Target, an acetyltransferase from Actinomycetes: MTGGKALPAVSGPRDGEPVGGAREHAVQVLTAAFREDVLLRWLAPEHPDRMFASVVAESAAAGGLDVLDGAAAVWLAWSTQDAEADEPPGPRPSARLSTYLAATAMRHPKDRPHTTLQFLGVHPAHQGRGLGTALLVRGLARADAAGLPAYLEVDSPRNAGWYARHGFAPLGDPIVLPDGPTIQPMWREPASAFPAGSGRERP

Starting binder, a minibinder of 80 residues: SEYAAANQYVDEKYLFLYKGEIRVTEDDPSLSPEKRKELLEIFRKLASITEEAIRKGTSASEKLDEVAGLEERAKELLNN

A model of the two together, with the target as the first chain:
């Protein structure tokens, strides 16, 4: 097992797993939402729909999948374990995936349990309805209730501004991937149990 | 060291992906029984290598040739 705890279970008929229809919907939403994403296109997965199906299935099992009609979010738990390796992360079969993972691994705070927003997508036909904000606010409320910081990487300045309005700050300098996009790691401390103000939303 | 935590981070991400592949492969109706069986063996072995590296505090990249061979075989099965 990973040694960390998943985020609180999402709403649904079965603890820790959305029903099969919700998982299939999340796969369809994420595949459509990320079709033109610059980072995903640089990674160039051979089977993007299978990749999202894999991510959704494991996230649902871990309690980190959140689904609305037309939107989905994938949250992944991180927890520190004892480690002895004293070498930088090395290349693996997918050179671009391993390059991306190695670069981002050197940026996350190693000593703090946290949650990662791996994917947040709104189906192109459903954009402009506040679904992305609704999912982000739900996931951050769960992180706050668990006392967990949140981590993400953003590959668009517009999205960086949007995340900043929800409490994320840049975590070090941007990462310029070789022959690829620039991504910005971002970090959010959990809010207190007593709200100092409402969560922020896109207008 | 920071490398140790970074290697754990990378291995946890790969383990997440391999576990997802196991789940998808179990349920994929487009796979023949023979392909499903071989893909499950591959992804379970990849997950096992990665879990052991995490448990020992080492890196799964120490078994790079074995991991690469398994990944290549999985790609062949999925593309045919």
């Amino acid at each position: 097992m990973t040694g960390g705890k998943a985020l609180p279970a999402v709403s649904g008929p079965r603890d820790g797993e959305p029903v099969g229809g919700a998982r299939e919907h999340a796969v369809q939403v994420l595949t459509a939402a990320f079709r033109e994403d610059v980072l995903l296109r640089w990674l160039a997965p051979e089977h993007p729909d299978r990749m999202f199906a894999s991510v959704v299935a494991e996230s649902a099992a871990a309690g980190g999948l959140d689904v609305l009609d037309g939107a989905a979010a994938v949250w992944l738990a991180w927890s520190t374990q004892d480690a002895e390796a004293d070498e930088p992360p090395g290349p693996r079969p997918s050179a671009r995936l391993s390059t991306y993972l190695a670069a981002t691994a050197m940026r996350h705070p190693k000593d703090r349990p946290h949650t990662t927003l791996q994917f947040l997508g709104v189906h192109p036909a459903h954009q402009g309805r506040g679904l992305g904000t609704a999912l982000l606010v739900r996931g951050l409320a769960r992180a706050d209730a668990a006392g967990l910081p949140a981590y993400l990487e953003v590959d668009s300045p517009r999205n960086a501004g949007w995340y900043a309005r929800h409490g994320f700050a840049p975590l070090g300098d941007p990462i310029v991937l070789p022959d690829g996009p620039t991504i910005q790691p971002m970090w959010r401390e959990p809010a207190s149990a007593f709200p100092a103000g409402s969560g922020r939303e896109r207008p | 060291s920071e490398y140790a935590a970074a290697n754990q981070y990378v291995d946890e991400k790969y383990l997440f992906l391999y576990k997802g592949e196991i789940r998808v492969t179990e349920d994929d109706p487009s796979l023949s029984p023979e392909k499903r069986k071989e893909l499950l063996e591959i992804f379970r072995k990849l997950a096992s290598i990665t879990e052991e590296a995490i448990r020992k505090g080492t890196s799964a990249s120490e078994k790079l040739d074995e991991v690469a061979g398994l990944e290549e075989r999985a790609k062949e099965l999925l593309n045919n």

The site on the target included a helix running from Arg50 to Ala61, a strand carrying Leu76 and Trp78, a long proline-rich loop from Thr80 to Ser94, and a helix from Leu97 to Met106. The binder met it mainly with its first helix, helped by its third. All structures and binding effects described here were computed, and none was measured. Each mutant was compared with the reference, the best design up to that point, and every replacement was in the binder.

## Mutant 1: Ala4Phe/Glu71Asp

Ala4, in the first helix, lay against the target's Ala83 and Ala85 and made a backbone hydrogen bond to the latter. Glu71, in the third helix, touched the target's Pro93. With both replaced, the binder was predicted to bind much less strongly. Phe4 rested on the target's Glu84 and Ala85 without the hydrogen bond, and the shorter Asp71 had no lasting contact. Either loss could have been responsible.

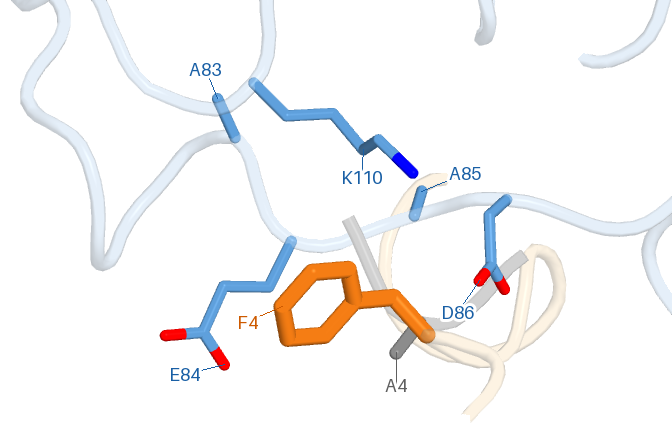
Ala4Phe near the target's Ala83, Glu84 and Ala85, with the old side chain gray, the new one orange and target residues blue. Only one of the repeated predictions is pictured each time, with dashes for its possible hydrogen bonds; the discussion ignores those that don't recur across predictions.

## Mutant 2: Tyr3Asp

Tyr3 packed against the target's Asp86, Glu87, Pro88 and Met106. The computed verdict on Tyr3Asp was sharply reduced binding. Asp3 made no steady contact, and the binder shifted, with its Glu2, Ala6 and Asn7 losing packing while Tyr9 and Val10 gained some. A small carboxylate probably could not replace the ring's broad surface, and may have been repelled by the acidic loop.

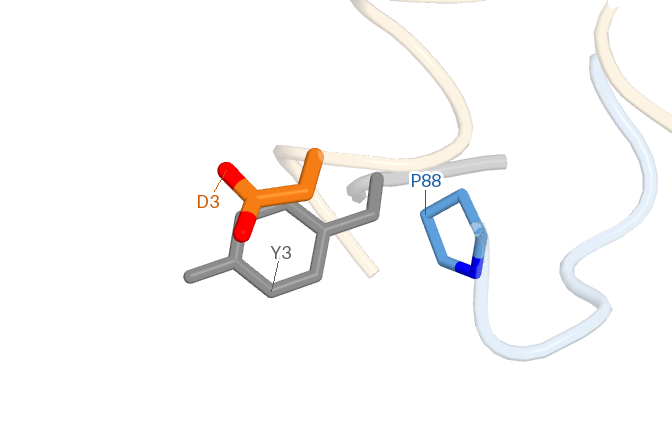
Tyr3Asp and the target's Pro88, with the old binder laid onto the new pose.

## Mutant 3: Tyr3Trp/Ala4Leu

These neighbours both lay on the target's long loop, Tyr3 along Asp86 to Pro88 and Ala4 on Ala83 and Ala85. The Tyr3Trp/Ala4Leu variant was predicted to bind far worse. No reliable placement on the target emerged. Two larger side chains may have crowded the loop, though neither could be blamed individually.

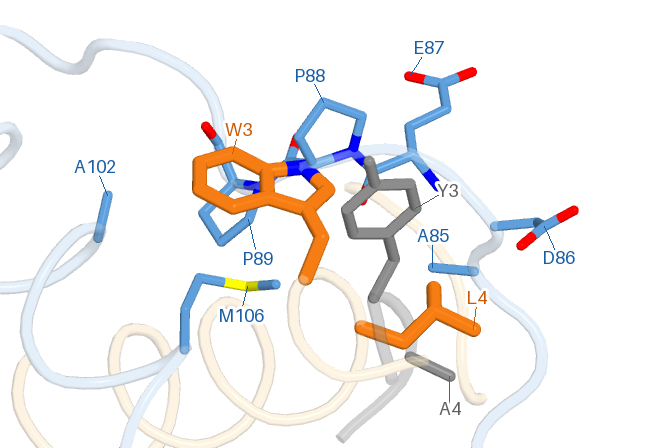
Tyr3Trp/Ala4Leu laid onto the earlier pose, near the target's Ala85 to Pro89 and Met106.

## Mutant 4: Ser59Ile/Glu71Asp

The binder's Ser59 sat in a loop with no steady target contact, while Glu71 touched the target's Pro93. Replacing both was expected to weaken binding greatly, and the model could not position the binder with confidence. Glu71Asp had now appeared in two poor mutants, which made it suspect, but it was never tested alone.

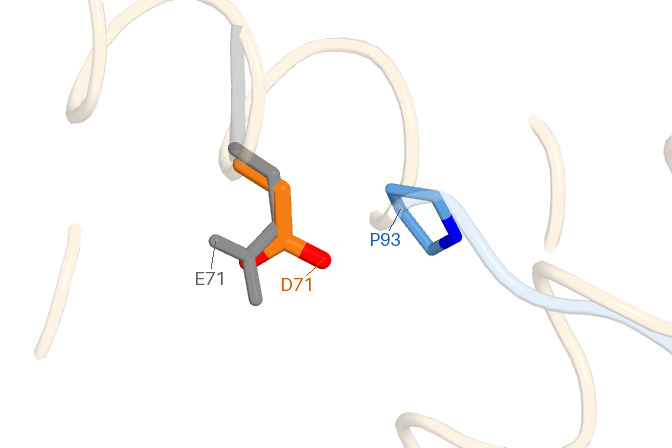
Glu71Asp laid onto the earlier pose, beside the target's Pro93.

## Mutant 5: Tyr9Arg

Tyr9 in the first helix lay against the target's Trp78, Ala105 and His108. The prediction for Tyr9Arg was a large loss of binding, with no dependable pose. A flat ring suits such aromatic and nonpolar neighbours, and a flexible, charged arginine probably filled the space poorly.

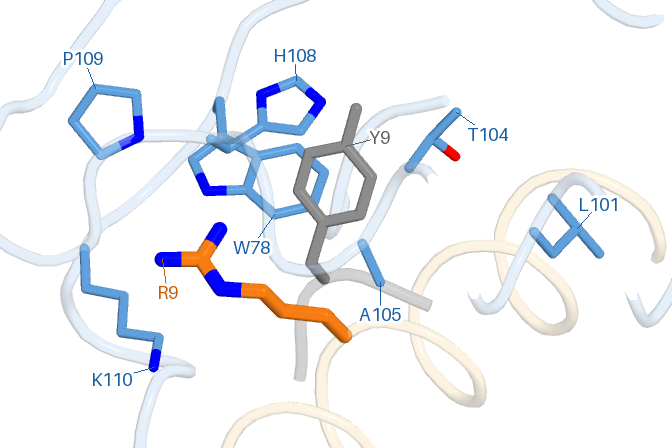
Tyr9Arg among the target's Trp78, Ala105 and His108.

## Mutant 6: Arg23Lys

The binder's Arg23 formed a salt bridge with the target's Glu58 and packed against Ala57 and Ala61. The Arg23Lys variant bound much worse in the model. Lys23 kept the salt bridge but lost the packing, and the pose shifted, rearranging contacts at the start of the first helix. Positive charge alone was apparently insufficient, and arginine's reach and flat end may have mattered too.

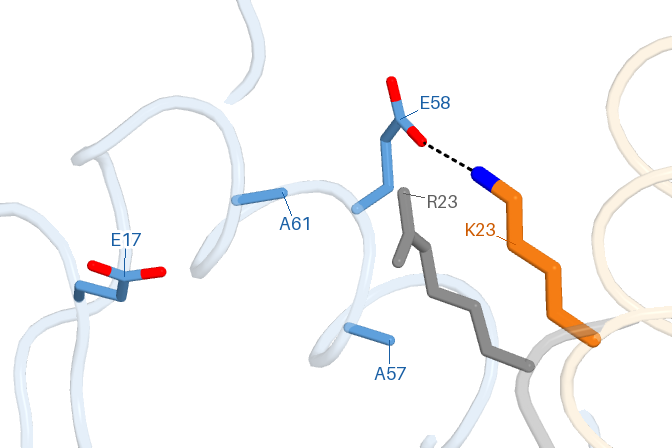
Arg23Lys beside the target's Ala57, Glu58 and Ala61.

## Mutant 7: Tyr3Asn/Tyr14Asp

Tyr3 covered the target's Asp86 to Pro88 and Met106, and Tyr14 lay on its Arg92, Leu97 and Leu101. With these replacements, the binder was predicted to hold the target far less strongly. It adopted a different pose, in which neither new residue made steady contact. Losing two rings to small polar groups probably removed too much packing, although their shares could not be separated.

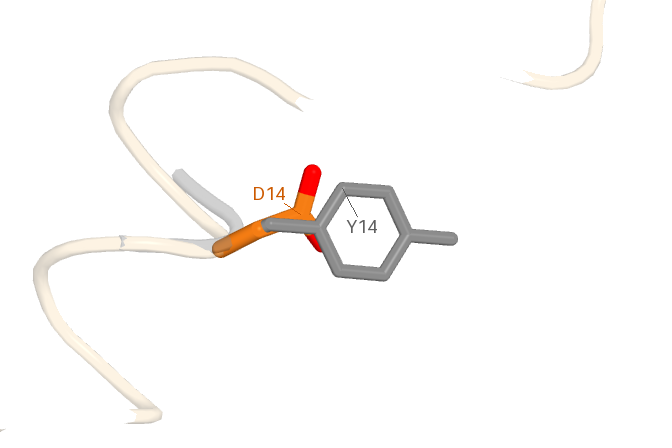
Tyr14Asp, with the old binder laid onto the new pose and no target residue close enough to draw.

## Mutant 8: Phe16Met/Arg23Ile

Phe16 sat among the target's Val55, Glu58, Ser59 and Leu76, and the binder's Arg23 paired with that same Glu58. The computed verdict was greatly reduced binding, and no trustworthy pose was found. Isoleucine cannot form a salt bridge and methionine lacks a rigid ring, so either replacement might have loosened this patch.

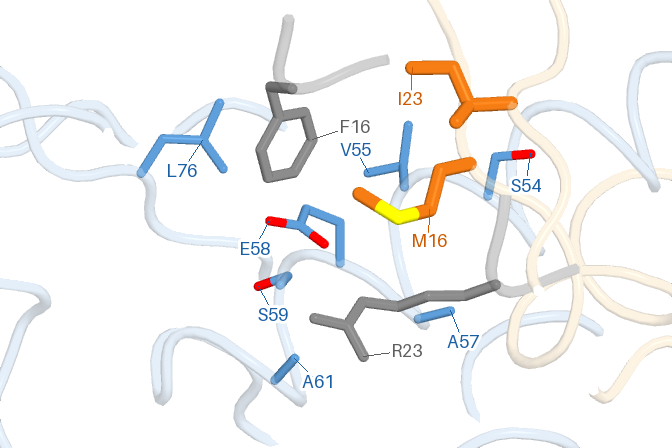
Phe16Met/Arg23Ile laid onto the earlier pose, near the target's Val55, Glu58, Ser59 and Leu76.

## Mutant 9: Glu2Asp

Glu2, at the start of the first helix, touched the target's Met106. The Glu2Asp variant was predicted to bind far worse. Asp2 kept the charge but, one carbon shorter, made no steady contact. That small loss did not readily explain so large an effect.

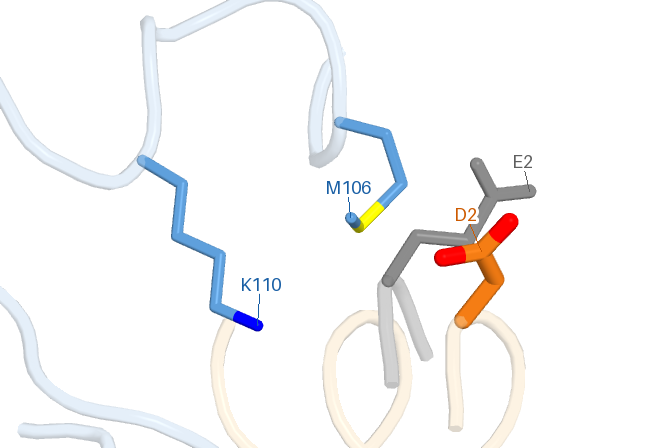
Glu2Asp near the target's Met106 and Lys110.

## Mutant 10: Val67Leu

Val67 in the third helix rested on the target's Pro93. Changing it to leucine was expected to weaken binding considerably. Yet Leu67 touched both Arg92 and Pro93 of the target, and the binder's Leu64 also reached Pro93. The contacts did not explain the result, a reminder that touching more residues need not mean a better fit.

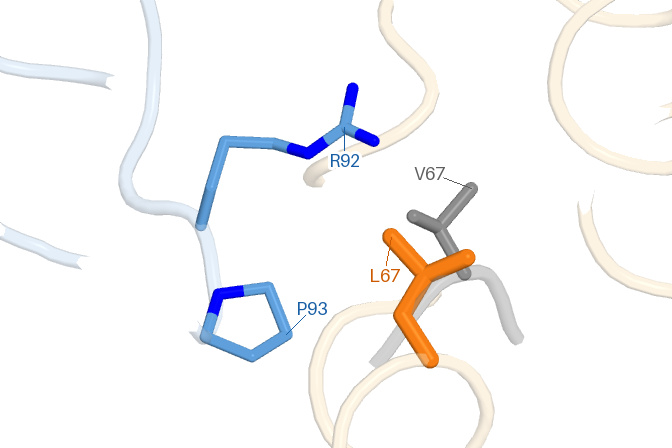
Val67Leu beside the target's Arg92 and Pro93.

## Mutant 11: Gly57Asn

Gly57, in a binder loop, only grazed the target's Ala83, Glu84 and Ala85. The prediction for Gly57Asn was a steep fall in binding. Asn57 remained just as peripheral, but the binder's Tyr3, Ala6 and Lys19 lost contact with the target's Met106, Ala105 and Glu58, respectively. Glycine's backbone freedom may have helped the binder keep its shape.

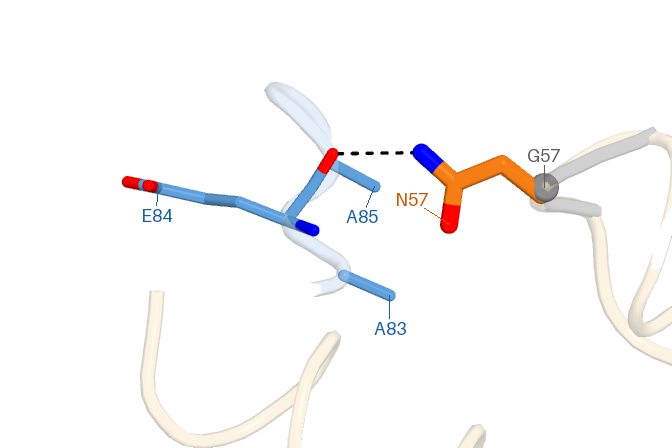
Gly57Asn near the target's Ala83, Glu84 and Ala85, with the old binder laid onto the new pose.

## Mutant 12: Leu64Tyr

Leu64 in the third helix packed against the target's Arg92. The Leu64Tyr variant was predicted to bind better. Tyr64 extended across the target's Pro91, Arg92 and Pro93, and the binder's Ala68 also came to rest on Pro93. Aromatic rings pack well against proline and arginine, which probably let tyrosine cover this loop more fully. This mutant became the reference.

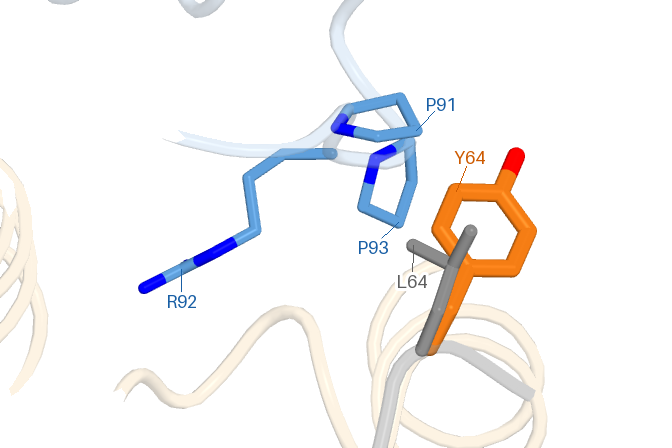
Leu64Tyr beside the target's Pro91, Arg92 and Pro93.

## Mutant 13: Lys13Met/Val67Ile

Lys13 in the first helix touched the target's Leu101 and hydrogen-bonded to its Gln118, while Val67 rested on its Pro93. With both replaced, the binder was expected to bind more strongly.

Met13 gave up the hydrogen bond but packed against the target's Leu76 as well as Leu101. Ile67 stayed on Pro93, and the binder's Ser1 gained a backbone hydrogen bond to the target's Ala83. An uncharged side chain plausibly suited the two leucines better, and isoleucine, unlike leucine, preserved valine's branching next to the backbone. Neither replacement could take the credit alone, and both joined Tyr64 in the new reference.

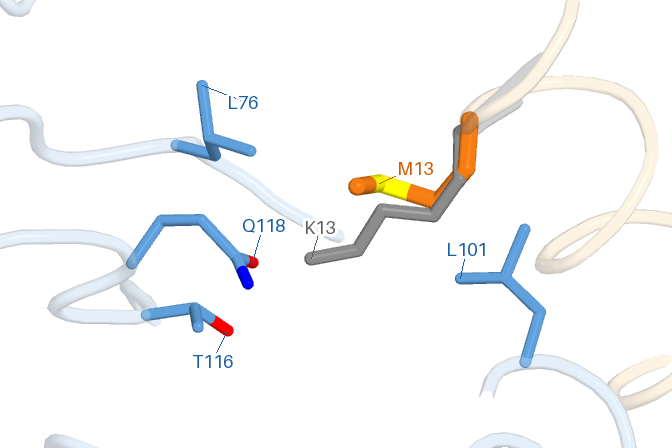
Lys13Met near the target's Leu76, Leu101 and Gln118.

## Mutant 14: Arg23Glu/Lys75Gln

The binder's Arg23 still touched the target's Ala57 and paired with Glu58, whereas Lys75 in the third helix only brushed the target's Glu46. The computed verdict was much weaker binding, without a credible pose. Glu23 would have set a negative charge against Glu58, a likely cause, though Lys75Gln may have contributed.

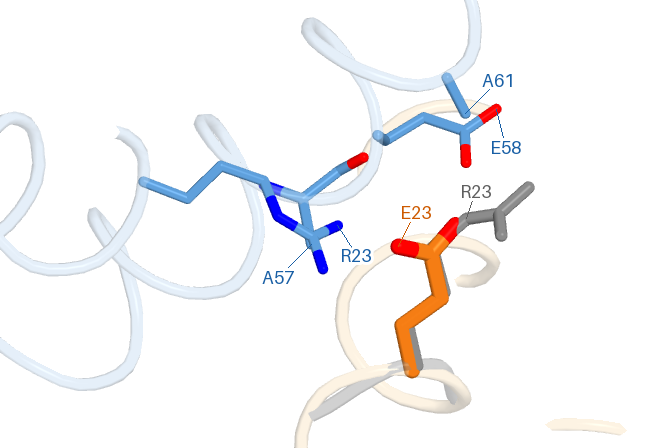
Arg23Glu laid onto the earlier pose, near the target's Ala57, Glu58 and Ala61.

## Mutant 15: Ala68Ser

Ala68 in the third helix lay on the target's Pro93. The Ala68Ser variant was predicted to bind about as well as the reference. Ser68 made only slight contact with the proline. The binder's Tyr14 gained hydrogen bonds to the target backbone at Pro93 and Ser98, while Ser1 lost its bond to the target's Ala83. These and other small changes may have cancelled out, and alanine was retained.

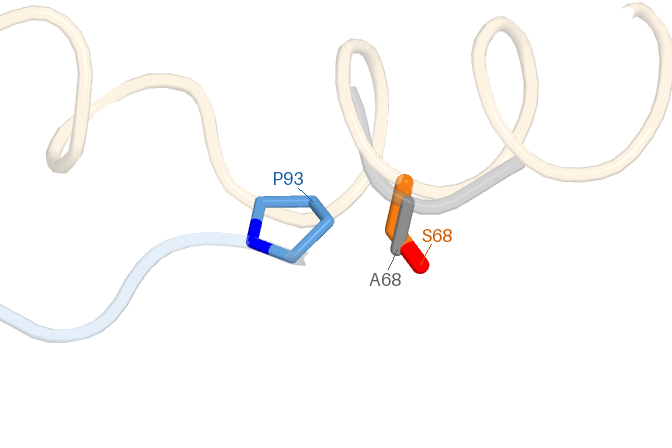
Ala68Ser beside the target's Pro93.

## Mutant 16: Ala6Met

Ala6 in the first helix nestled among the target's Pro89, Ala105 and Met106. With methionine there, the binder was expected to bind far less strongly, and its placement became uncertain. A space that suited a methyl group probably had no room for a long side chain, even a hydrophobic one.

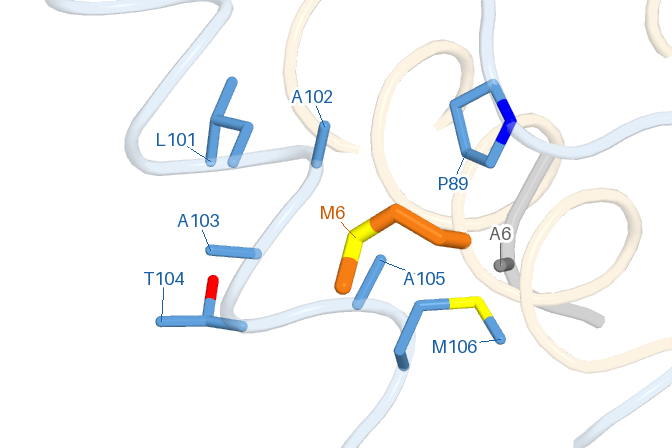
Ala6Met laid onto the earlier pose, among the target's Pro89, Ala105 and Met106.

## Mutant 17: Phe43Ala

Phe43 in the second helix had only glancing contact with the target's Arg50. The prediction for Phe43Ala was severely reduced binding, with no reliable pose. So slight a contact hardly explained this, and the ring may instead have supported the binder's own fold.

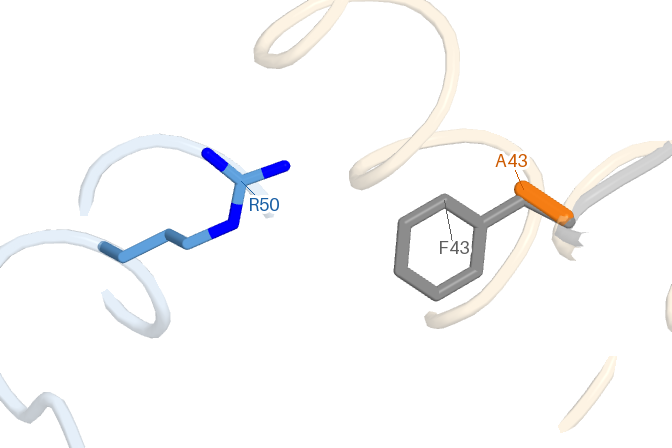
Phe43Ala laid onto the earlier pose, near the target's Arg50.

## The resulting design

The best design was mutant 13, carrying Lys13Met/Leu64Tyr/Val67Ile. It was predicted to bind far better than the starting binder, with a confidently modelled interface.

Final sequence: SEYAAANQYVDEMYLFLYKGEIRVTEDDPSLSPEKRKELLEIFRKLASITEEAIRKGTSASEKYDEIAGLEERAKELLNN

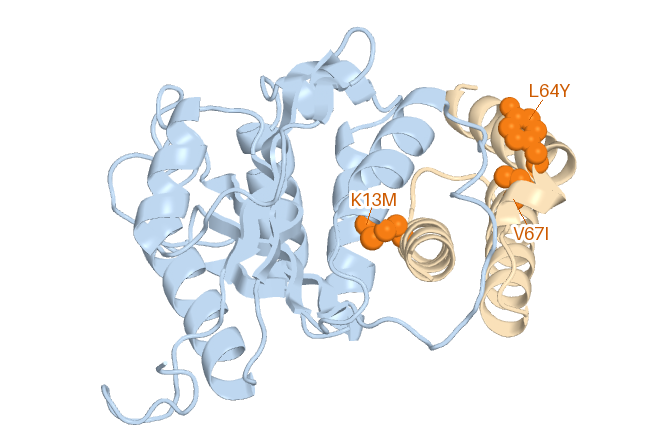
The final complex, with the target pale blue, the binder pale orange and side chains that differ from the start as orange spheres.

For this target, the predictions favored a first helix with aromatic Tyr3 against the target's long loop, Tyr9 against its Trp78 and His108, and small Ala6 between its Pro89 and Ala105. They favored keeping the binder's Arg23 opposite the target's Glu58, where even lysine fell short. On the third helix they favored an aromatic ring at position 64, over the target's Pro91 to Pro93. Nonpolar Met13 and branched Ile67 were favored as a pair, and position 68 accepted alanine or serine.

The binder's Ala4, Tyr14, Phe16 and Glu71 were changed only alongside other residues, so the case for keeping them was less direct. Its Asp11 formed a salt bridge with the target's Arg92, as Glu21 and Asp28 did with the target's Arg50, but these went untested.

The predictions argued against trading interface rings for small or charged side chains, adding bulk at binder position 6, shortening Glu2 or placing leucine at position 67. They also favored leaving the binder's Gly57 and Phe43 alone, however little those residues touched the target.